The target was a thioredoxin family protein from Alkalibacillus: MSQTETLQSIEEVRAFVAENDHALLFISSQGCSVCSALWPRIQDELETYDNIALGYVDVDEVKEVSGEYLVFTAPITLVFQNQKEVMREDRFIRIEAFSEKMDLMLT

The starting binder was a nanobody, numbered here sequentially along its chain: QVQLVESGGGLVQAGGSLRLSCAASGITSSNFQAGWYRQAPGKERELVAGIDWDGSITYYADSVKGRFTISRDNAKNTVYLQMNSLKPEDTAVYYCAALVFLLHGEIYWGQGTQVTVSS

Folding the sequences together gives this model.
Amino acid sequence: MSQTETLQSIEEVRAFVAENDHALLFISSQGCSVCSALWPRIQDELETYDNIALGYVDVDEVKEVSGEYLVFTAPITLVFQNQKEVMREDRFIRIEAFSEKMDLMLT
Amino acid sequence: QVQLVESGGGLVQAGGSLRLSCAASGITSSNFQAGWYRQAPGKERELVAGIDWDGSITYYADSVKGRFTISRDNAKNTVYLQMNSLKPEDTAVYYCAALVFLLHGEIYWGQGTQVTVSS
């Protein structure tokens, strides 16, 4: 099962990306209804993998992520492979296509 | 090869204006996000303004809201920062940055242009 954690500082975000060979950051904001609907769906799609870490970040609590990753909107889903950003999806993410890409990367 | 070339920096009196330009080359499409960062001596680099690929979404740091305007001309692959009502605390090296996702989602940096605001 994938491991999920809430990240509360830019130091935690940096460590999370550095410590996991496959990492997903979900960048949310307060009051974002699309974020509230999308995050559980992403977790469900990746539940069966044990080689990816899932991180949740509220941009209103960790404002540094905007500058760190050049992020201006929420939700944004970032995927890192070996500390390198390889995928970036906005609110118009197509879950089936996303899941296929993740399966190819993780298996 | 992606290259970002900044221009428009210089010395200006407080209350004055400058317009920075960032010309991007080596990108085969206009699909890139861009930002202006600044770094003053002894301080961390900070994102000042950002703009998405079609200009529909912009971001400004609180310290520059209402004074700075980011824009882009995709026909020229150029991003601009209009800086009005400049203050001495705006003195820094300004860097253009671009995120070109089709090139492995990396952020590319310009060499920087100095902006000095005298009192």
């Amino acid at each position: 099962m994938s491991q999920t954690e809430t990240l509360q500082s830019i130091e935690e975000v940096r460590a999370f990306v550095a410590e996991n060979d496959h990492a997903l950051l979900f960048i949310s904001s307060q009051g974002c209804s699309v974020c509230s609907a999308l995050w559980p769906r992403i977790q469900d799609e990746l539940e069966t993998y044990d080689n990816i870490a899932l991180g949740y970040v509220d941009v209103d609590e960790v404002k540094e992520v905007s500058g760190e990753y050049l992020v201006f909107t929420a939700p944004i889903t970032l995927v890192f492979q070996n500390q390198k950003e390889v995928m970036r999806e906005d609110r118009f993410i197509r879950i089936e296509a996303f899941s296929e890409k993740m399966d190819l990367m993780l298996t | 090869q992606v290259q970002l070339v900044e221009s428009g920096g210089g010395l200006v009196q407080a209350g004055g204006s400058l317009r920075l330009s960032c010309a991007a080359s080596g990108i085969t499409s206009s699909n890139f996000q861009a930002g202006w960062y600044r770094q003053a001596p002894g301080k961390e680099r900070e994102l000042v303004a950002g703009i998405d690929w079609d200009g529909s979404i912009t971001y400004y740091a609180d310290s520059v809201k209402g004074r700075f305007t980011i824009s882009r001309d995709n026909a020229k692959n150029t991003v601009y920062l209009q800086m009005n009502s400049l203050k001495p605390e705006d003195t820094a090296v300004y860097y253009c940055a671009a995120l070109v996702f089709l090139l492995h989602g990396e952020i590319y940096w310009g060499q920087g242009t100095q902006v000095t605001v005298s009192s």

The site spanned a helical stretch of the target from Lys63 to Tyr69, the loop residues Leu70, Phe72 and Thr73, and a strand from Lys84 to Arg88. At the start, the binder's framework met the helix: Tyr37 hydrogen-bonded to the backbone of Gly67 and packed against Gly67 and Leu70, while Leu47 lay on Ser66 and Gly67. Gln33 in CDR1 and Tyr59 in CDR2 rested on the target's Phe72, Ile57 on Thr73, and the CDR3 residues Leu99 and Phe101 on Arg88. All structures and binding outcomes here were computed, and none was measured.

As a result of G35A, D52S, L99R and G105N, the first design lost predicted affinity. The binder's Gly35, Asp52 and Gly105 had only grazed the target, but Leu99 had packed against its Arg88. An arginine there might have been repelled by the like charge, though with four changes and no reliable pose, the cause stayed open.

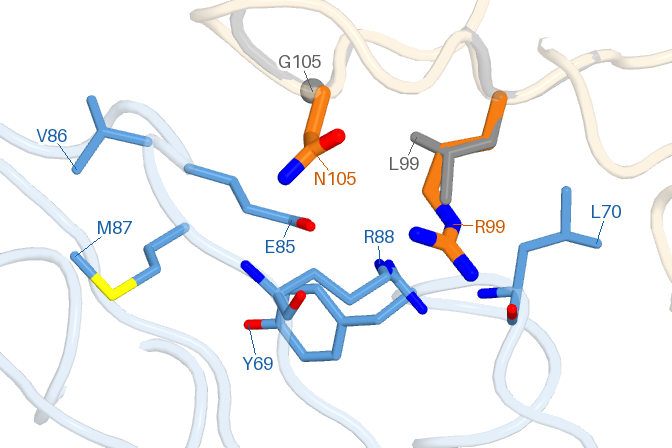
L99R and G105N on the earlier pose near the target's Leu70, Glu85 and Arg88, with old side chains gray, new ones orange and target residues blue. The close-ups each come from a single predicted structure, whose polar contacts are dashed; the text follows the consensus of the predictions, so the two can differ.

With A34G and G50H, the binder was expected to bind far less avidly. Ala34 in CDR1 had lightly touched the target's Leu70 and Phe72, and Gly50 in CDR2 had brushed Phe72. The complex could no longer be placed with confidence. A histidine ring may have crowded Phe72, or the new glycine may have loosened the binder's strand.

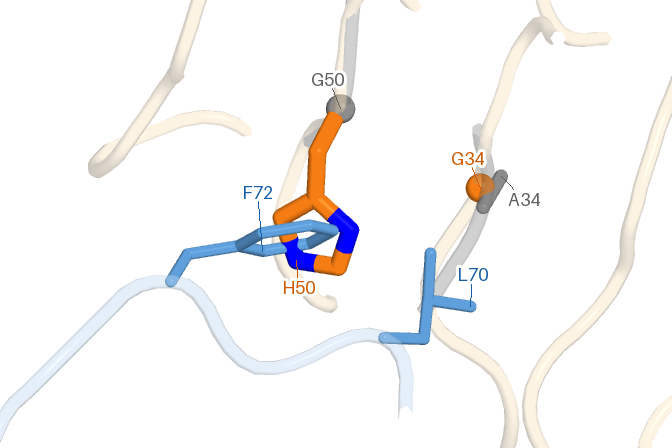
G50H and A34G on the earlier pose, beside the target's Leu70 and Phe72.

The design carrying A34W, G50M, I51D and Y59I was predicted to bind much worse. It added bulk at 34 and 50, put a charge at the hydrophobic position 51, and removed the tyrosine ring that had rested on the target's Phe72. Any of these could have explained the lack of a dependable pose.

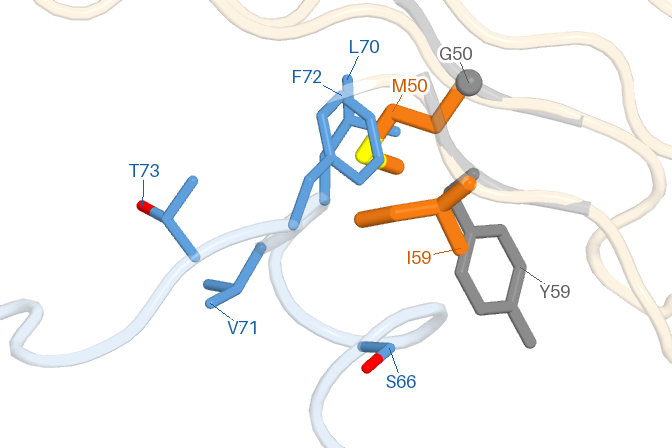
Y59I and G50M on the earlier pose, near the target's Ser66, Leu70, Phe72 and Thr73.

When the binder took on G50P alone, its modelled engagement was severely impaired. Glycine's glancing contact with the target's Phe72 gave way to no convincing complex at all. Proline both fills space and restricts the backbone, so position 50 probably needed glycine's small size, its backbone freedom, or both.

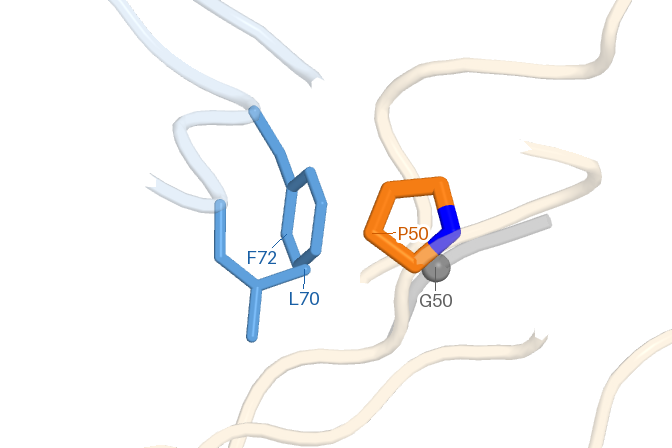
G50P on the earlier pose, next to the target's Leu70 and Phe72.

Then came A98S and F101Q in CDR3, which left predicted binding about the same. Ser98 skimmed the target's Leu70 as alanine had. Gln101 only just reached Arg88, where the phenyl ring had packed, while the binder's Ile57 picked up Phe72. The ring's contact with Arg88 seemed dispensable here, and the starting sequence remained the working design.

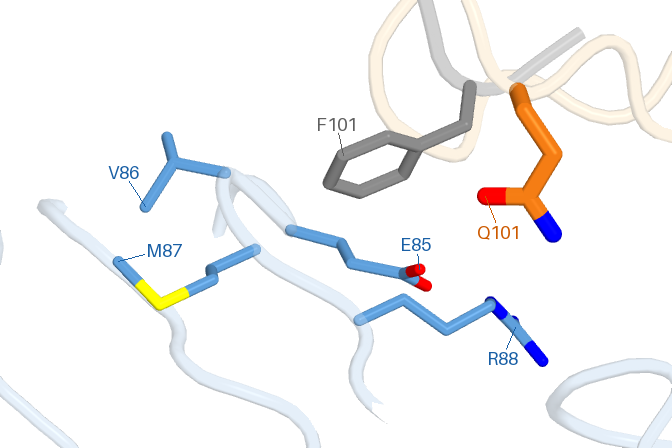
F101Q beside the target's strand from Glu85 to Arg88.

G50K with L99S cost a great deal of predicted affinity, and no credible pose emerged. Lysine put a long, charged chain where the binder's glycine had lain near the target's Phe72, and serine removed the leucine surface that had covered Arg88. The result fitted a shortage of room at 50 without separating the two changes.

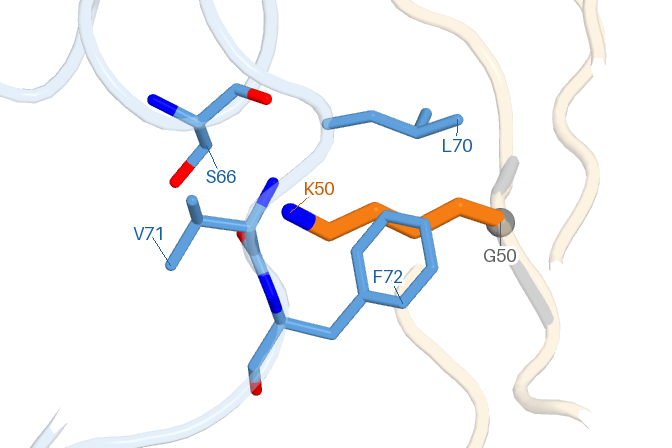
G50K on the earlier pose, near the target's Ser66, Leu70, Val71 and Phe72.

With G35P, F101W, H104D and G105Q, the binder was expected to hold the target far more weakly. Gly35 had been close to the target's Leu70, Phe101 on Arg88, and His104 and Gly105 at the edge of Glu85. Proline could have distorted the binder's strand, and Asp104 could have been repelled by Glu85, but there was no trustworthy pose to check either idea.

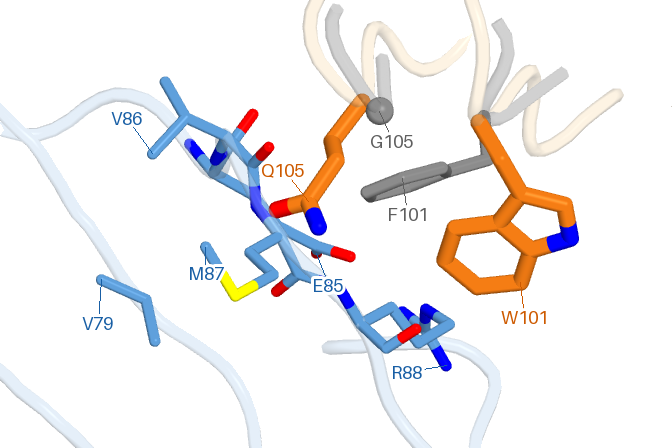
F101W and G105Q on the earlier pose, along the target's Glu85, Val86, Met87 and Arg88.

For G50R, I51Y, I57P and L99R, the prediction was much poorer binding. Large side chains replaced binder residues that had just touched the target's Phe72, proline displaced the isoleucine on Thr73, and arginine again took the position facing Arg88. The binder found no settled placement, and no single change could be blamed.

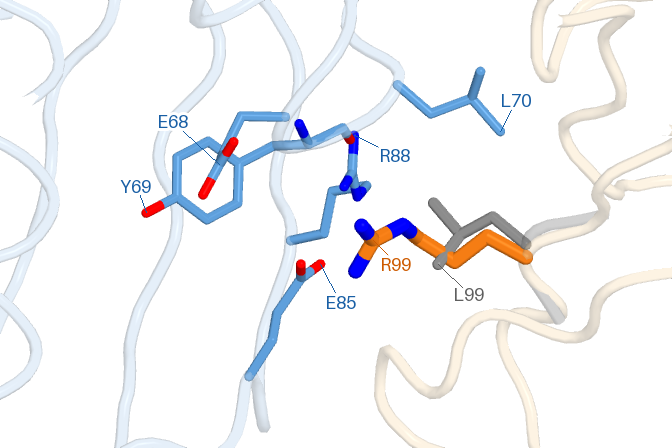
L99R on the earlier pose, among the target's Glu68, Tyr69, Leu70, Glu85 and Arg88.

Once the binder took on H104Y, its predicted engagement was greatly enhanced. His104 in CDR3 had hardly reached the target's Glu85, whereas tyrosine packed against Lys84 and hydrogen-bonded to it. Tyrosine suits a lysine neighbor, offering a ring for the aliphatic stem and a hydroxyl for polar contact. The binder's Phe101 also settled on Glu85, and Gly105 made a backbone-to-backbone hydrogen bond with that residue, suggesting that the whole loop had seated against the strand. This became the working design.

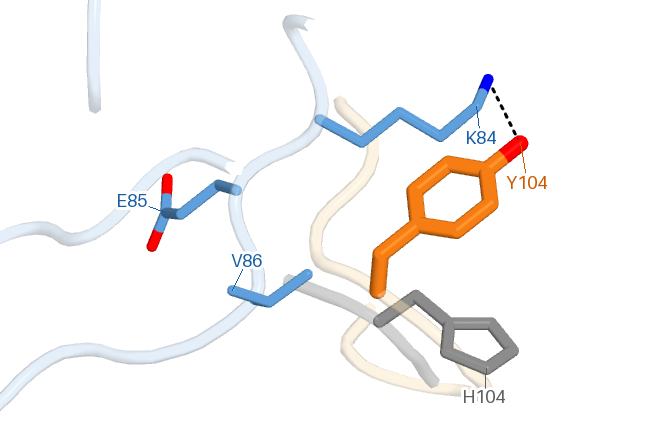
H104Y beside the target's Lys84, Glu85 and Val86.

Next were Q33Y and Y104Q, which badly hurt predicted binding. In the working design, Gln33 hydrogen-bonded to the backbone of the target's Leu70 and packed on Phe72, while Tyr104 held Lys84. The variant had no reliable pose. Losing the ring at 104 was a likely contributor, although a bulky ring at 33 may have added to the damage.

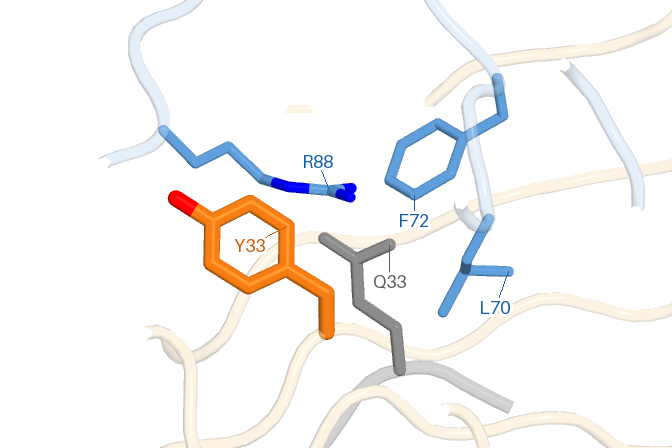
Q33Y near the target's Leu70, Phe72 and Arg88.

As a result of Q33I and I107K, the binder gained predicted affinity. Ile33 gave up glutamine's hydrogen bond but packed against the target's Leu70, Phe72 and Arg88, a sensible match for a largely hydrophobic patch. Lys107 in CDR3 kept isoleucine's contact with Leu70 and added hydrogen bonds to the backbone of Gly67 and Glu68, where the end of a helix can offer free carbonyls to an amine. Neither change could claim the gain alone, and both were carried forward.

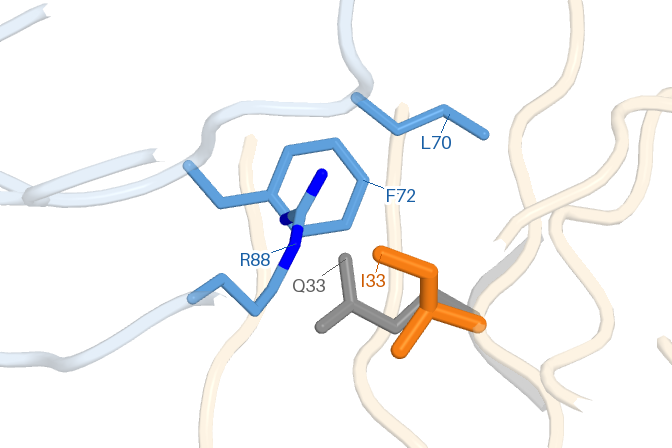
Q33I against the target's Leu70, Phe72 and Arg88.

With D52N, the binder was expected to bind much as before. Asparagine, like aspartate, made only marginal contact with the target's Phe72, although the binder's Phe101 gained packing on Arg88. The charge at this CDR2 position appeared to matter little, and Asp52 stayed.

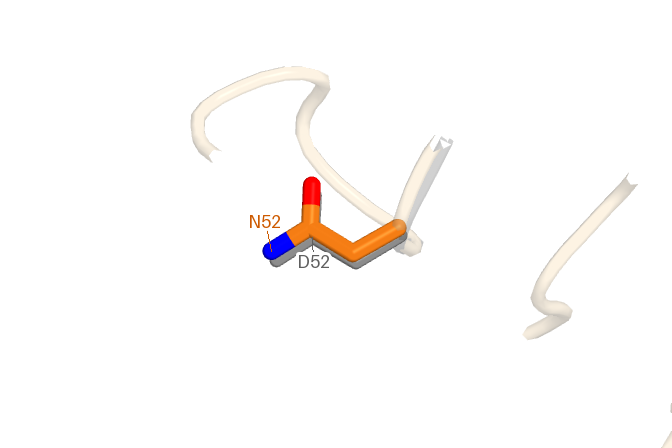
D52N, with no target residue close enough to be drawn.

The design with S30G, W53H, L102V and G105A was predicted to bind better. Positions 30, 53 and 102 had no steady contact with the target before or after. Ala105 kept the backbone hydrogen bond to the target's Glu85 and added packing against it. Elsewhere, the binder's Leu47 and Leu99 gained contact with Leu70 and Phe101 with Met87, while Lys107 came off Leu70. The new methyl group was the most direct explanation, but the other changes could have acted through loop shape. All four entered the working design.

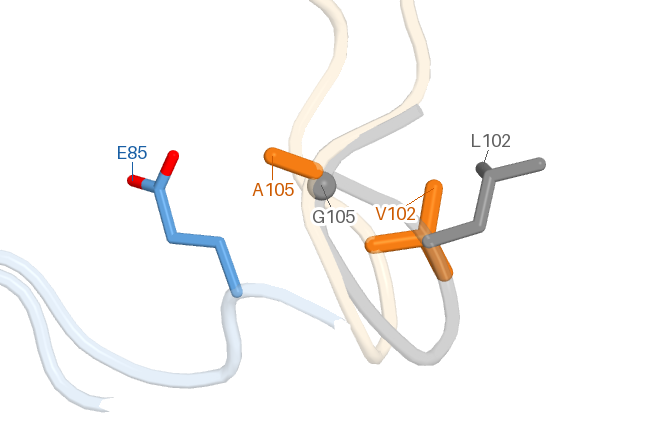
G105A and L102V near the target's Glu85.

When the binder took on I57L and K107I, its modelled engagement was preserved. Leu57 covered the target's Phe72 and Thr73 just as isoleucine had. Ile107 lost the hydrogen bonds to Gly67 and Glu68 and merely brushed Glu68 and Leu70, and the binder's Ile33 slipped off Leu70. Unless Leu57 compensated, the lysine's bonds were worth less than they looked. Neither change was kept.

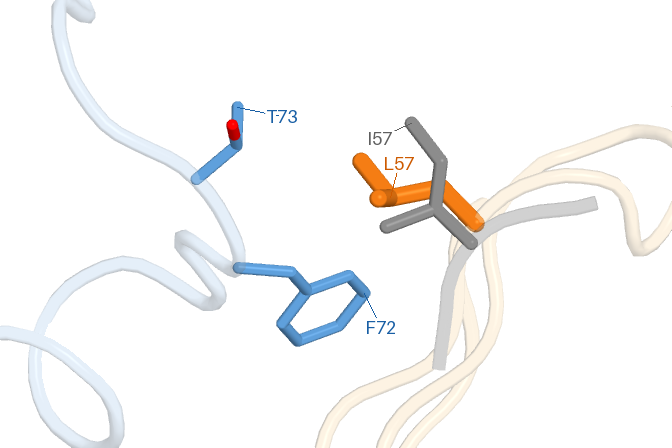
I57L against the target's Phe72 and Thr73.

I51V, in CDR2, made no real difference to predicted binding. Valine grazed the target's Phe72 as isoleucine did, so trimming a carbon from this branched side chain apparently removed nothing the interface used. The working design kept Ile51.

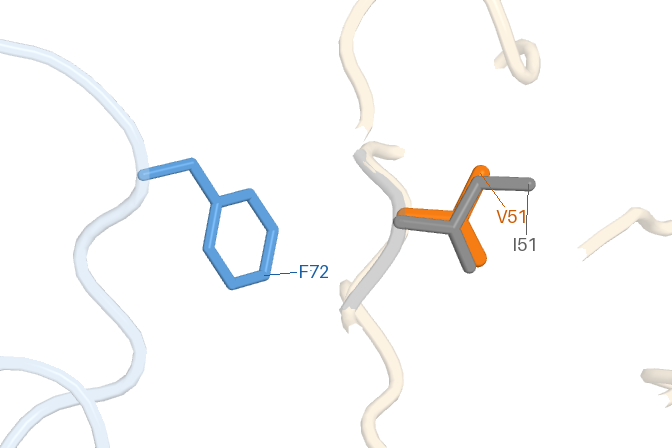
I51V near the target's Phe72.

As a result of G35N together with I51V, predicted affinity fell sharply, and the pose became uncertain. Since I51V alone had been neutral, the loss pointed to Asn35. The binder's glycine had sat just off the target's Leu70, and a polar amide probably fitted poorly in that tight, hydrophobic spot.

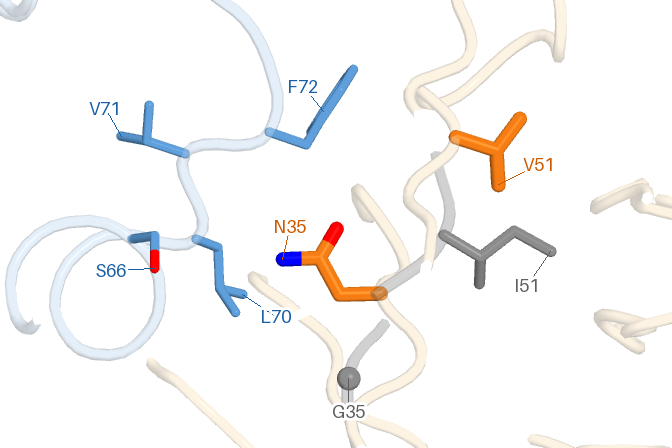
G35N and I51V near the target's Ser66, Leu70, Val71 and Phe72.

With G35Y, the binder was expected to bind far less avidly. Where glycine had scarcely touched, tyrosine packed on the target's Leu70 and Phe72 and hydrogen-bonded to the Leu70 backbone. The binder's Leu99 also gained Arg88, and Lys107 regained Leu70. However, Ile33 lost Leu70, and Leu47 lost Ser66 and Gly67. The ring seems to have wedged the framework away from the helix, making contacts at its neighbors' expense.

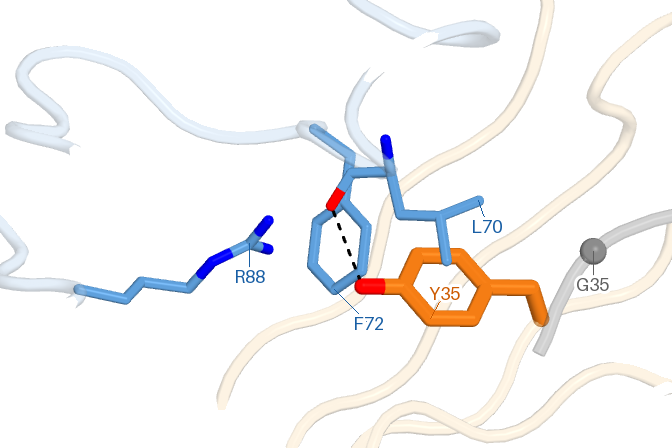
G35Y among the target's Leu70, Phe72 and Arg88.

For G50S and F101Q, the computed result was much weaker binding, with no dependable pose. Serine added only a small side chain near the target's Phe72, yet every design that replaced Gly50 had fared badly. Gln101 had been tolerated earlier, but the binder's Phe101 now packed on Val86 and Met87, so its loss may have mattered more here.

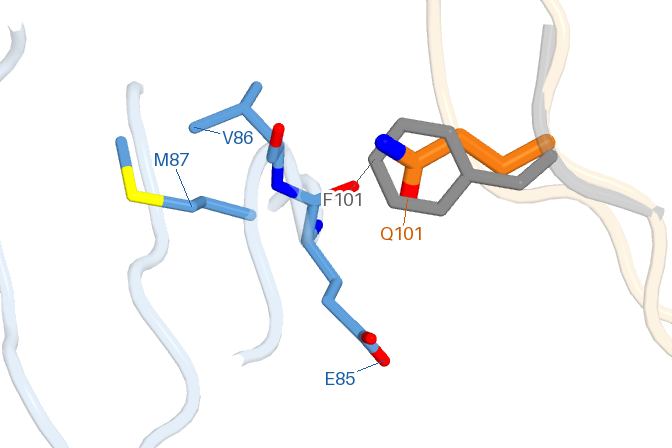
F101Q on the earlier pose, beside the target's Glu85, Val86 and Met87.

When the binder took on D52N again, now in the updated working design, its predicted engagement was preserved. Either side chain only skirted the target's Phe72, consistent with a peripheral position, and the change was not kept.

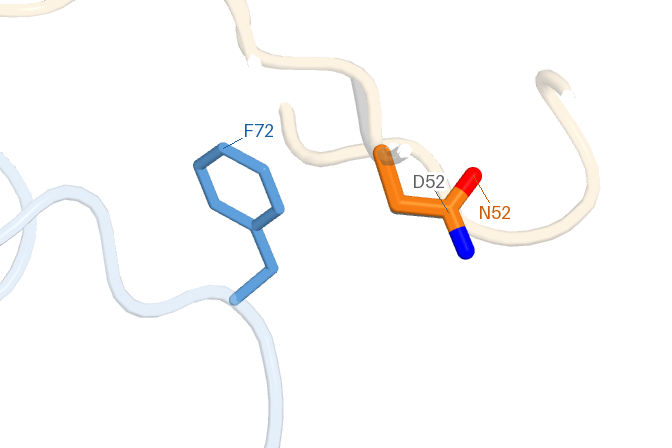
D52N near the target's Phe72.

The best design overall carried S30G, Q33I, W53H, L102V, H104Y, G105A and I107K. It had a confidently modelled interface and was predicted to bind far better than the start: QVQLVESGGGLVQAGGSLRLSCAASGITSGNFIAGWYRQAPGKERELVAGIDHDGSITYYADSVKGRFTISRDNAKNTVYLQMNSLKPEDTAVYYCAALVFVLYAEKYWGQGTQVTVSS

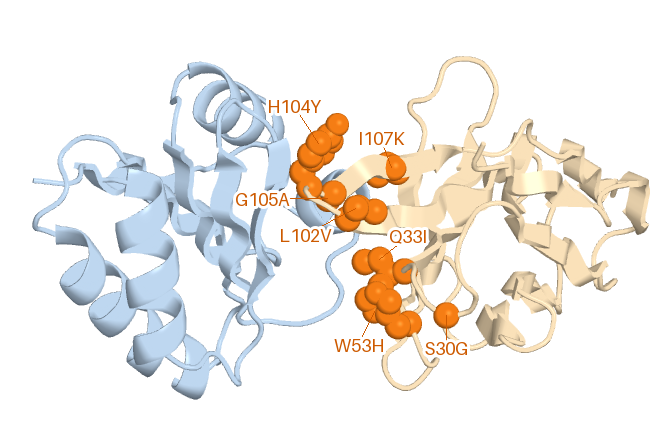
The whole final complex, with the target pale blue, the binder pale orange and side chains that differ from the start as orange spheres.

The predictions favored a binder that covered the target's hydrophobic loop while holding both the helix and the strand. Leu70 was surrounded by the binder's Ile33, Tyr37, Leu47 and Leu99. Tyr37 also hydrogen-bonded to the Gly67 backbone, and Leu47 lay against Ser66 and Gly67, though neither binder residue was ever varied. Tyr59 packed on Ser66 and Phe72, and an aliphatic side chain at 57, isoleucine or leucine, covered Phe72 and Thr73.

Along the strand, the best-supported preference was for tyrosine at 104 against the target's Lys84. It was accompanied by a small residue at 105, pairing its backbone with Glu85, and a phenyl ring at 101 over Val86 and Met87. Lysine at 107 reached the backbone of Gly67 and Glu68 but appeared replaceable, and conservative changes at 51 and 52 made little difference.

Above all, the predictions favored keeping glycine at the binder's positions 35 and 50, next to the target's Leu70 and Phe72. Every design that put a side chain at either position fared worse, even when it made new contacts. Arginine or serine at 99 also appeared only in poorer designs, though always alongside a change to one of those glycines, so leucine there was the cautious choice rather than a demonstrated need.